# Antibody Fv design against a universal stress protein

Target, a universal stress protein from a Candidatus Jordarchaeia archaeon: MYRKIMVATDGSEHSVKAVDHAIKLCKSTGAELLAVSVVNMDAFSCMEESDRDVYCKVQNALEKRANDILNDVEKKANKENVLVKKIIQMGDPAEVVVELAKREGADLIVIGTRGLLGVKRVVLGSHAEKIVRWSSVPVLVVR

Starting Fv, numbered sequentially along each chain: VH: DVQLQESGPSLVKPSQTLSLTCSVTGDSVSIGYWSWIRKFPGNRLEYMGYVYSRGTTDYNPSLKSRISITRDTSKNQYYLDLNSVTTEDTATYYCANGYLEYWGQGTLVTVSA VL: DIVLTQSPATLSVTPGNSVSLSCRASQSINNDLHWYQQKSHESPRLLIKYADDLESGIPSRFRGRGRGTRFRLSINSVETEDFGMYFCQQSLEYPYTFGGGTKLEIK

Computed backbone of the complex, before any changes:
């Protein structure tokens, strides 16, 4: 049924639950796991050219964190003998996830949700909402 | 508690096909990915390829179309076939799980006339 | 293919002393570098995964470090059971590749 299942993760509690679910699906279906972490530099898009050294240091730190997140996914998948392809890409999270799903031939996108401040409530985050709207393949949202 | 054990001939003639079996206990070969690695004289290790769930495979380009990795889920075994061998294919062959955590004991295959 | 270069090829040490083995990658492999031990007539044994993550059941005298292109395996207070071959392996890209090995032998 599914051949390639994509999961997007930023290391958050909600994305960890999505990862765990995606691994279980891959084990039961025999699908490969595409684990994606997106480096979003939007908060730094207004930096002047004179701040390029700082920009590069921030980008390097975020890429290192993304790599560490994906290695944790691989360690979890390893316990279930699930094949993982790890992808780190810069850009807008929703755009990158949808584009990578097309490029890599993913059959399913698995994502988590985000909570609200102050009260323990679950609201679909803006990136998750965009992925659901823009995806050409099924999207599984894990709470 | 996953165990892998290689079996097959220890001597193969040039131009023939080298065929090896990996018997797996403690896990199912129908799920996950399962690898072959070889160690040449002189301690050089080469990752050869794997078979994954649903029978998909990926092979080291250095072996091109000579290699085939297949499985028999009813016997819980997977296999290596290496075609058109030469003396340069003399090596100890290992089966291992895909993340190379569990290895078989290895089997030496000598290719000579 | 990513080439891993291990040095030295042979390292002689008296038990009780500490050693350090090197692995250099031809391009950055982040921390996707793993270390194996292989004793005579045995299969490889995973020691350290992801450069510094000690595998369960491996003595704490083994320590890995590194990121990018340069990696080291340290053995603090070498014991007689530690002699044998040591290999590094990268898992960043297919095909996976191994270093040429370092032989740890008694001085």
């Amino acid at each position: 049924m599914y051949r390639k299942i994509m999961v997007a993760t930023d290391g958050s509690e909600h994305s960890v639950k999505a990862v765990d679910h995606a691994i279980k699906l891959c084990k039961s279906t025999g699908a490969e796991l595409l684990a994606v972490s997106v480096v979003n530099m939007d908060a730094f898009s207004c930096m002047e050219e004179s701040d390029r050294d700082v920009y590069c240091k921030v980008q390097n730190a975020l890429e290192k964190r993304a790599n560490d997140i994906l290695n944790d996914v691989e360690k979890k998948a390893n316990k279930e003998n699930v094949l993982v392809k790890k992808i780190i890409q810069m850009g807008d999270p929703a755009e990158v996830v949808v584009e990578l799903a097309k490029r890599e031939g993913a059959d399913l996108i698995v994502i988590g949700t985000r909570g609200l401040l102050g009260v323990k409530r679950v609201v679909l985050g803006s990136h998750a909402e965009k992925i659901v709207r823009w995806s050409s393949v099924p999207v599984l949202v894990v709470r | 508690d996953v165990q892998l054990q290689e079996s097959g001939p220890s001597l193969v003639k040039p131009s023939q096909t080298l065929s090896l079996t990996c018997s797996v206990t403690g896990d199912s070969v129908s799920i996950g990915y399962w690898s072959w690695i070889r160690k040449f004289p002189g301690n050089r290790l080469e990752y050869m390829g794997y078979v994954y769930s649903r029978g998909t495979t990926d092979y080291n380009p250095s072996l091109k179309s000579r290699i085939s990795i297949t499985r028999d889920t009813s016997k819980n075994q997977y296999y290596l076939d290496l075609n058109s061998v030469t003396t340069e294919d003399t090596a100890t062959y290992y089966c291992a799980n895909g993340y190379l955590e569990y290895w078989g004991q290895g089997t030496l295959v000598t290719v000579s006339a | 293919d990513i080439v891993l270069t291990q040095s030295p090829a042979t390292l002689s040490v008296t038990p009780g002393n500490s050693v350090s083995l090197s692995c250099r990658a031809s391009q950055s492999i982040n921390n996707d570098l793993h270390w194996y031990q292989q004793k005579s007539h045995e299969s490889p044994r995973l020691l350290i995964k992801y450069a510094d993550d000690l595998e369960s059941g491996i003595p704490s005298r083994f320590r890995g470090r590194g990121r990018g292109t340069r990696f080291r395996l340290s053995i603090n207070s070498v014991e007689t059971e530690d002699f044998g071959m040591y290999f590094c392996q990268q898992s960043l890209e297919y095909p996976y590749t191994f270093g040429g090995g370092t032989k740890l032998e008694i001085k």

All structures and binding effects described here were predicted by computation, not measured.

Trial 1. The starting design, the first reference, received VH Y50V, VH E101L and VL Y50K. VH Tyr50 had rested on target Leu83, and VH Glu101 had hydrogen-bonded to Asn78. VL Tyr50 had lain against the target helix at Asn71 and Lys75, bonding to Glu74. Our model estimated that these substitutions greatly diminished binding, and they were dropped. No reliable pose emerged. Losing two rings and placing a lysine near target Lys75 may both have hurt.

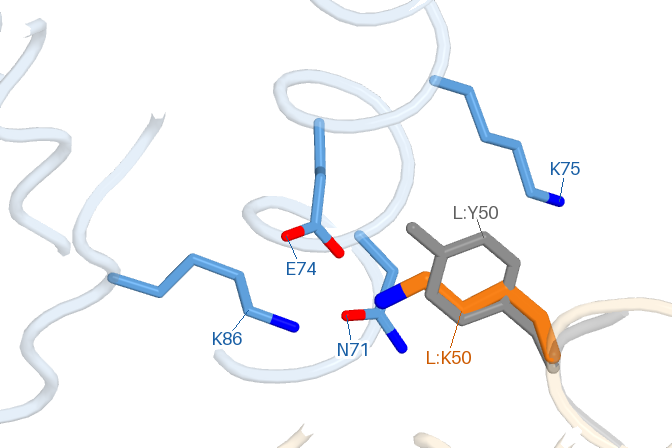
VL Y50K overlaid on the reference pose near target Asn71, Glu74 and Lys75, with the old side chain gray, the new one orange and target residues blue. Throughout, dashed lines are the polar contacts of just the one model drawn; the text goes by what most predictions agree on, which may be fewer bonds.

Trial 2. VH I31R, Y33F and E101H replaced residues that had touched target Lys27, Leu83 and Asn78, respectively. In this variant, binding was predicted to be stronger, and it became the reference. VH Arg31 hydrogen-bonded to the backbone of target Lys27 and Ser28, plausibly because carbonyls exposed at a helix end suit arginine. VH Phe33 kept Leu83 and added packing and a backbone hydrogen bond with Asn81. VH His101 found no stable partner, while VH Tyr99 gained a bond to the target's Val84 backbone. No single substitution could be credited.

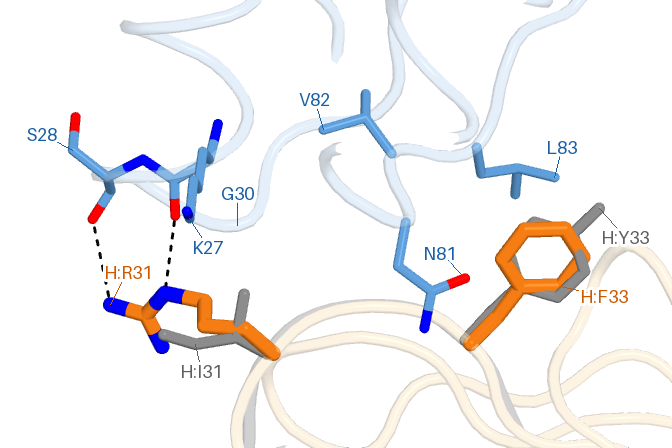
VH Y33F and I31R with target Lys27, Ser28, Asn81 and Leu83.

Trial 3. VH R31Y, Y50R and S53N altered the arginine bonded to target Lys27 and Ser28, the ring on Leu83 and the serine against Gly30. With these present, the binder's hold was expected to loosen, so the reference stayed. VH Asn53 gained a bond to the Gly30 backbone, but VH Tyr31 merely leaned on Lys27 and VH Arg50 only grazed Leu83. VH Phe33 also stopped packing against target Asn81, and VH Tyr52 lost Ala31. One new bond apparently could not offset these losses.

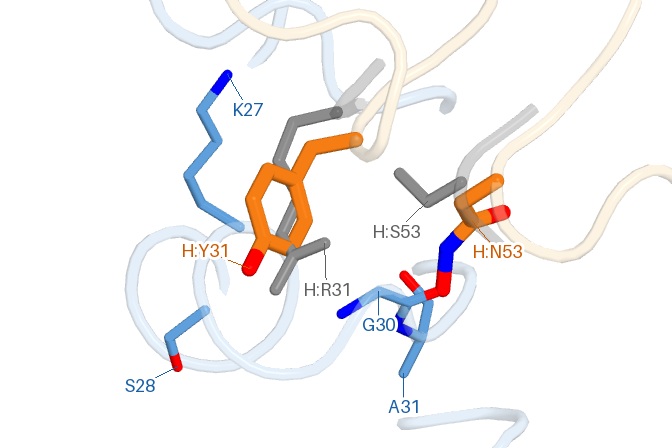
VH R31Y and S53N with target Lys27, Ser28, Gly30 and Ala31.

Trial 4. The substitutions were VH F33T, Y52I and G98H. VH Phe33 had covered target Asn81 and Leu83, and VH Gly98 had brushed Asn81. VH Tyr52 had packed against Ala31, Glu32 and Leu83, with bonds to the Ala31 and Leu83 backbone. The model estimated a large loss of binding, and none was kept. VH Thr33 scarcely reached Leu83 and VH Ile52 retained only Glu32, while VH Arg31 lost its backbone bonds. VH His98 met Leu83 but probably could not stand in for two rings.

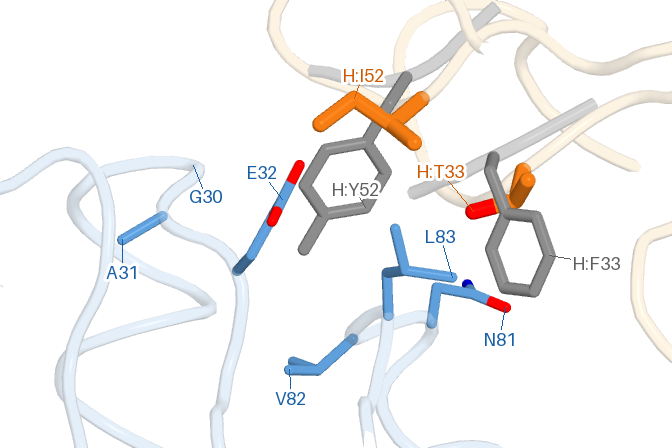
VH Y52I and F33T with target Ala31, Glu32, Asn81 and Leu83.

Trial 5. VH S53A and R54F changed two CDR-H2 residues. The serine had sat against target Gly30, and the arginine had touched Met1 and bonded to the backbone of Tyr2 and Thr29. In this variant, predicted binding was about as strong as in the reference, which was retained. VH Ala53 still met Gly30 and VH Phe54 lay against target Arg3, while VH Arg31 lost its backbone bonds and sat near the like-charged Lys27. An aromatic ring suits an arginine neighbour, which may have balanced the lost bonds.

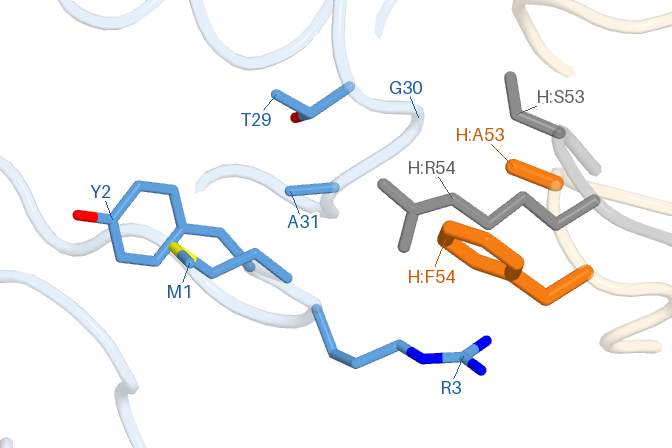
VH R54F and S53A with target Met1, Tyr2, Arg3, Thr29 and Gly30.

Trial 6. VH R54I and G98L were combined with VL D32E. VH Arg54 had engaged the target's N-terminus and Thr29, and VH Gly98 had grazed Asn81. VL Asp32 had a hydrogen bond to Asn71 and a salt bridge with Lys86. With these substitutions, the hold was predicted to loosen sharply, and they were discarded. The model found no dependable pose. As in trial 4, a side chain had replaced VH Gly98, hinting at limited room there without proving it.

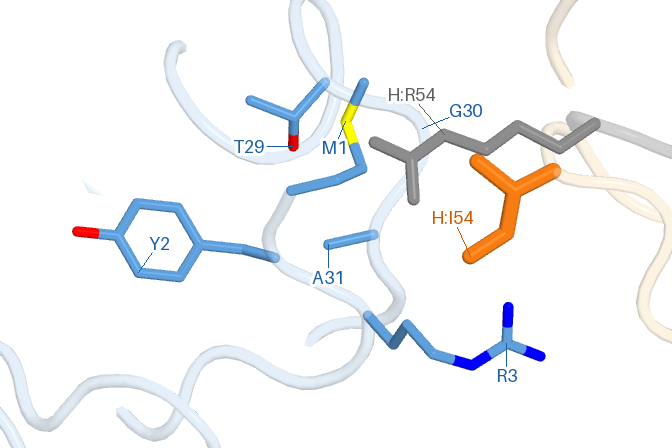
VH R54I with target Met1, Tyr2, Arg3 and Thr29.

Trial 7. VH R31Q replaced the arginine bonded to target Lys27 and Ser28, and VL D53V replaced the aspartate paired with Lys75. Our model estimated that the pair greatly diminished binding, leaving the reference unchanged. The binder adopted a different pose, in which VH Gln31 hardly reached Lys27 and Ser28 and VL Val53 had no lasting contact. Releasing polar anchors on both chains may have allowed the shift.

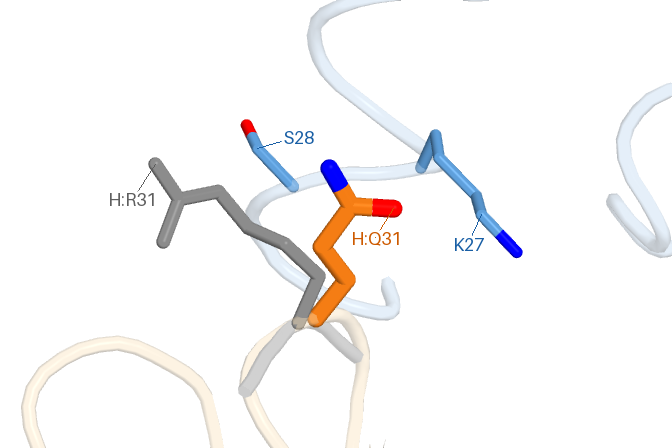
VH R31Q near target Lys27 and Ser28, with the reference binder overlaid on the variant's pose.

Trial 8. VH R31Q, again at the contact with target Lys27 and Ser28, was paired with VH G32Y, where glycine had lightly touched Asn81. Binding in this variant was computed to be much weaker than in the reference, and it was set aside. VH Tyr32 bonded to Lys27 and packed against Lys27 and Asn81, while VH Gln31 made only slight contact with Lys27. The added contacts did not explain the drop. Losing the arginine, or a glycine that helped shape CDR-H1, may have cost more.

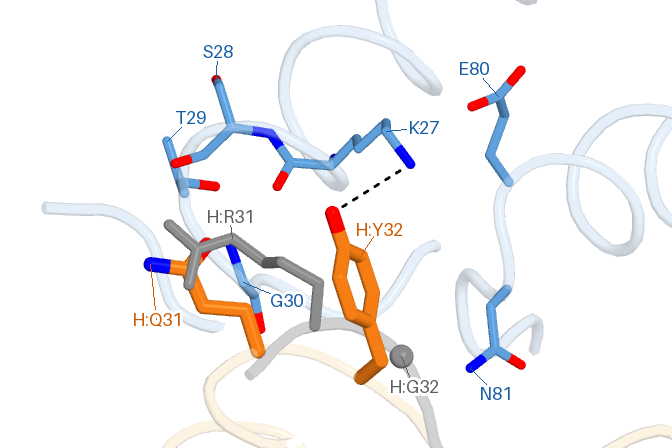
VH R31Q and G32Y with target Lys27, Ser28 and Asn81.

Trial 9. VH S53D, VH Y99F and VL D53L were tested together. VH Ser53 had touched target Gly30, and VL Asp53 had paired with Lys75. VH Tyr99 had packed against Glu74 and Asn78 and bonded to the backbone of Val82 and Val84. With all three present, the hold was expected to loosen greatly, so none was adopted. No trustworthy pose was obtained. Phenylalanine lacks the hydroxyl that probably made the tyrosine's bonds, although the lost salt bridge or the new aspartate could also have been responsible.

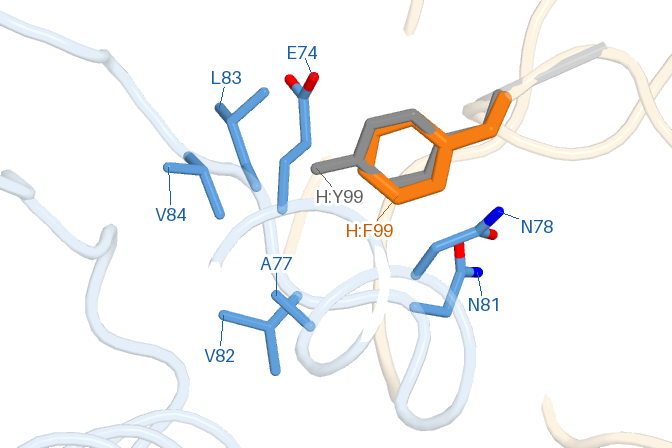
VH Y99F overlaid on the reference pose near target Glu74, Asn78, Val82 and Val84.

Trial 10. VH Y52T and R54F replaced the tyrosine spanning target Ala31, Glu32 and Leu83 and the arginine contacting Met1, Tyr2 and Thr29. The model estimated that they boosted binding, and this variant became the reference. VH Thr52 only skimmed Leu83, but VH Phe54 packed against target Arg3 and Gly30. VH Ser53 now bonded to the Gly30 backbone and VH Tyr99 reached Asn81, while VH Arg31 gave up its backbone bonds. Since R54F had brought no gain alongside S53A, the smaller VH residue 52 and the retained serine may have helped the loop settle.

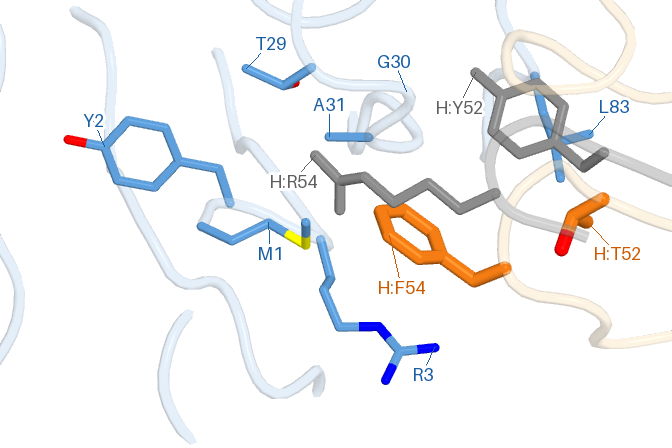
VH R54F and Y52T with target Met1, Arg3, Gly30, Ala31 and Leu83.

Trial 11. VH Y99H was joined by VL N31K and D32Y. VH Tyr99 had touched target Glu74, Asn78, Asn81, Val82 and Val84. Both VL residues had bonded to Asn71, and VL Asp32 also paired with Lys86. In this variant, predicted binding was far weaker, and the reference stood. The model could not place the binder with confidence. Histidine may have been too short to reach the target backbone, and the larger VL side chains may have crowded the helix.

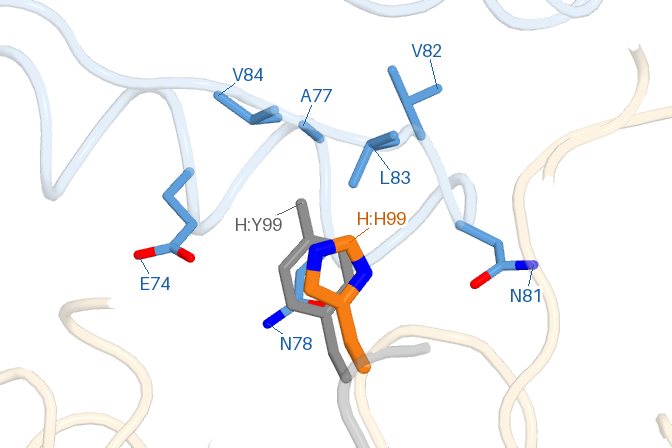
VH Y99H with target Glu74, Asn78, Asn81, Val82 and Val84.

Trial 12. The substitutions were VH H101N, VL N30D and VL D32H. VH His101 had lacked a stable contact, VL Asn30 had bonded to target Asn67, and VL Asp32 had engaged Asn71 and Lys86. With these present, the hold was predicted to tighten, giving a new reference. VH Asn101 bonded to target Asn78, VL Asp30 to Asn67 and Asn71, and VL His32 to Glu74 and Lys86. VL Tyr50 exchanged Asn71 for Asn78, while VL Asn31 lost Asn71 and VH Tyr99 lost Glu74. Histidine can both donate and accept hydrogen bonds, so it may have suited the opposite charges of Glu74 and Lys86, though its share was not isolated.

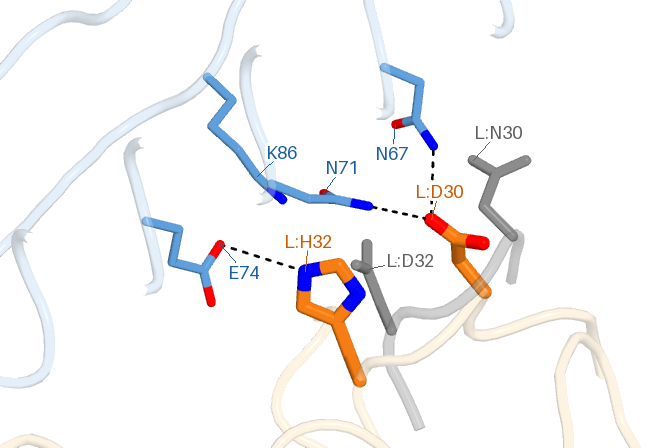
VL D32H and N30D with target Asn67, Asn71, Glu74 and Lys86.

Trial 13. VH F54R replaced the ring on target Met1, Arg3 and Gly30. It came with VL D30N, at the contact with Asn67 and Asn71, and VL H32N, at Glu74 and Lys86. Our model estimated that these diminished binding, and they were not retained. VH Arg54 regained its bonds to the Tyr2 and Thr29 backbone but lay against target Arg3. VL Asn30 only rested on Asn67, VL Asn31 and Asn32 bonded to Asn71, and VL Tyr50 lost Asn78. Like-charge repulsion and the lost link to Glu74 and Lys86 were plausible causes.

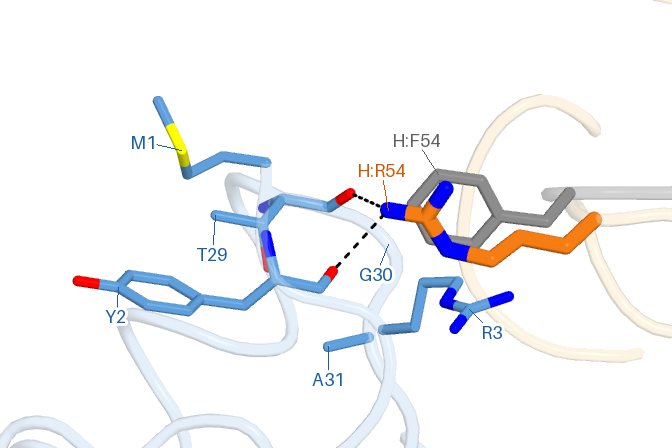
VH F54R with target Met1, Tyr2, Arg3, Thr29 and Gly30.

Trial 14. VH R31F and Y50Q changed residues that had packed against target Lys27 and Leu83, respectively. In this variant, binding was predicted to be much weaker than in the reference, and it was dropped. No credible pose was available to explain why. Every variant that replaced VH Arg31 or VH Tyr50 had fared worse, but neither was ever changed alone.

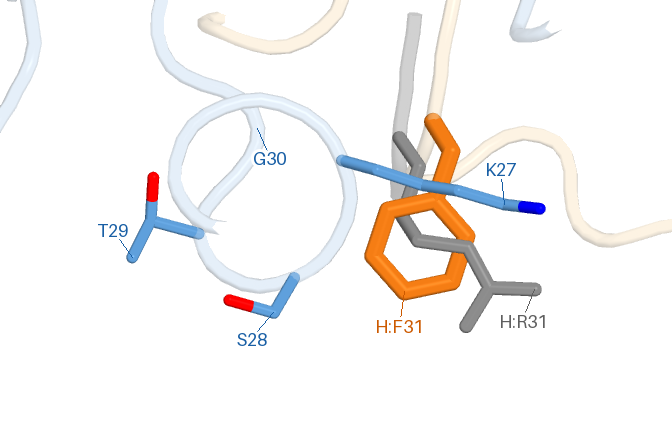
VH R31F overlaid on the reference pose near target Lys27, Ser28, Thr29 and Gly30.

The best design was that of trial 12, with a confidently modelled interface and far better predicted binding than the start. It carried VH I31R, Y33F, Y52T, R54F and E101N, with VL N30D and D32H.

Final Fv: VH: DVQLQESGPSLVKPSQTLSLTCSVTGDSVSRGFWSWIRKFPGNRLEYMGYVTSFGTTDYNPSLKSRISITRDTSKNQYYLDLNSVTTEDTATYYCANGYLNYWGQGTLVTVSA VL: DIVLTQSPATLSVTPGNSVSLSCRASQSIDNHLHWYQQKSHESPRLLIKYADDLESGIPSRFRGRGRGTRFRLSINSVETEDFGMYFCQQSLEYPYTFGGGTKLEIK

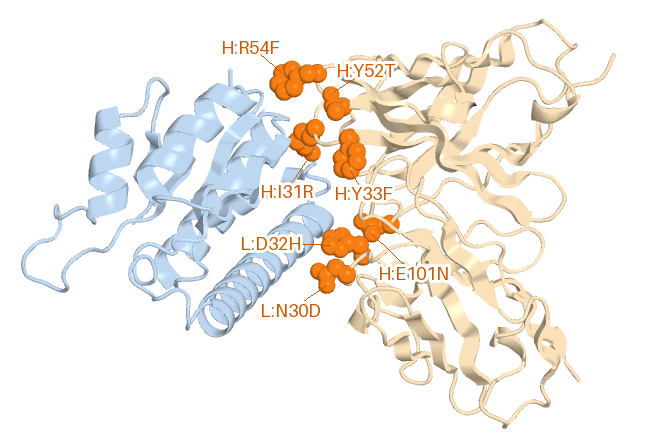
The final complex, with the target pale blue, the binder pale orange and the side chains that differ from the start shown as orange spheres.

The predictions favored aromatic cover over the target's Asn81–Val84 stretch: VH Phe33 and Tyr50 on Leu83, and VH Tyr99 bonding to the Val82 and Val84 backbone. Near target Met1, Arg3 and Gly30, they favored a ring at VH 54 together with small polar residues at VH 52 and 53. Arginine remained the preferred residue at VH 31, beside target Lys27, even without its backbone bonds.

Along the target helix, the model favored hydrogen-bonding side chains: VL Asp30 for Asn67 and Asn71, VL His32 for Glu74 and nearby Lys86, and VL Tyr50 and VH Asn101 for Asn78. VL Arg67 added a salt bridge to target Asp68.

The predictions argued against bulk at VH Gly32 or Gly98, replacement of VH Tyr99 or either Tyr50, and hydrophobic residues in place of VL Asp53, although its salt bridge to target Lys75 was not among the final contacts. These preferences all came from combined substitutions, so each remained an inference.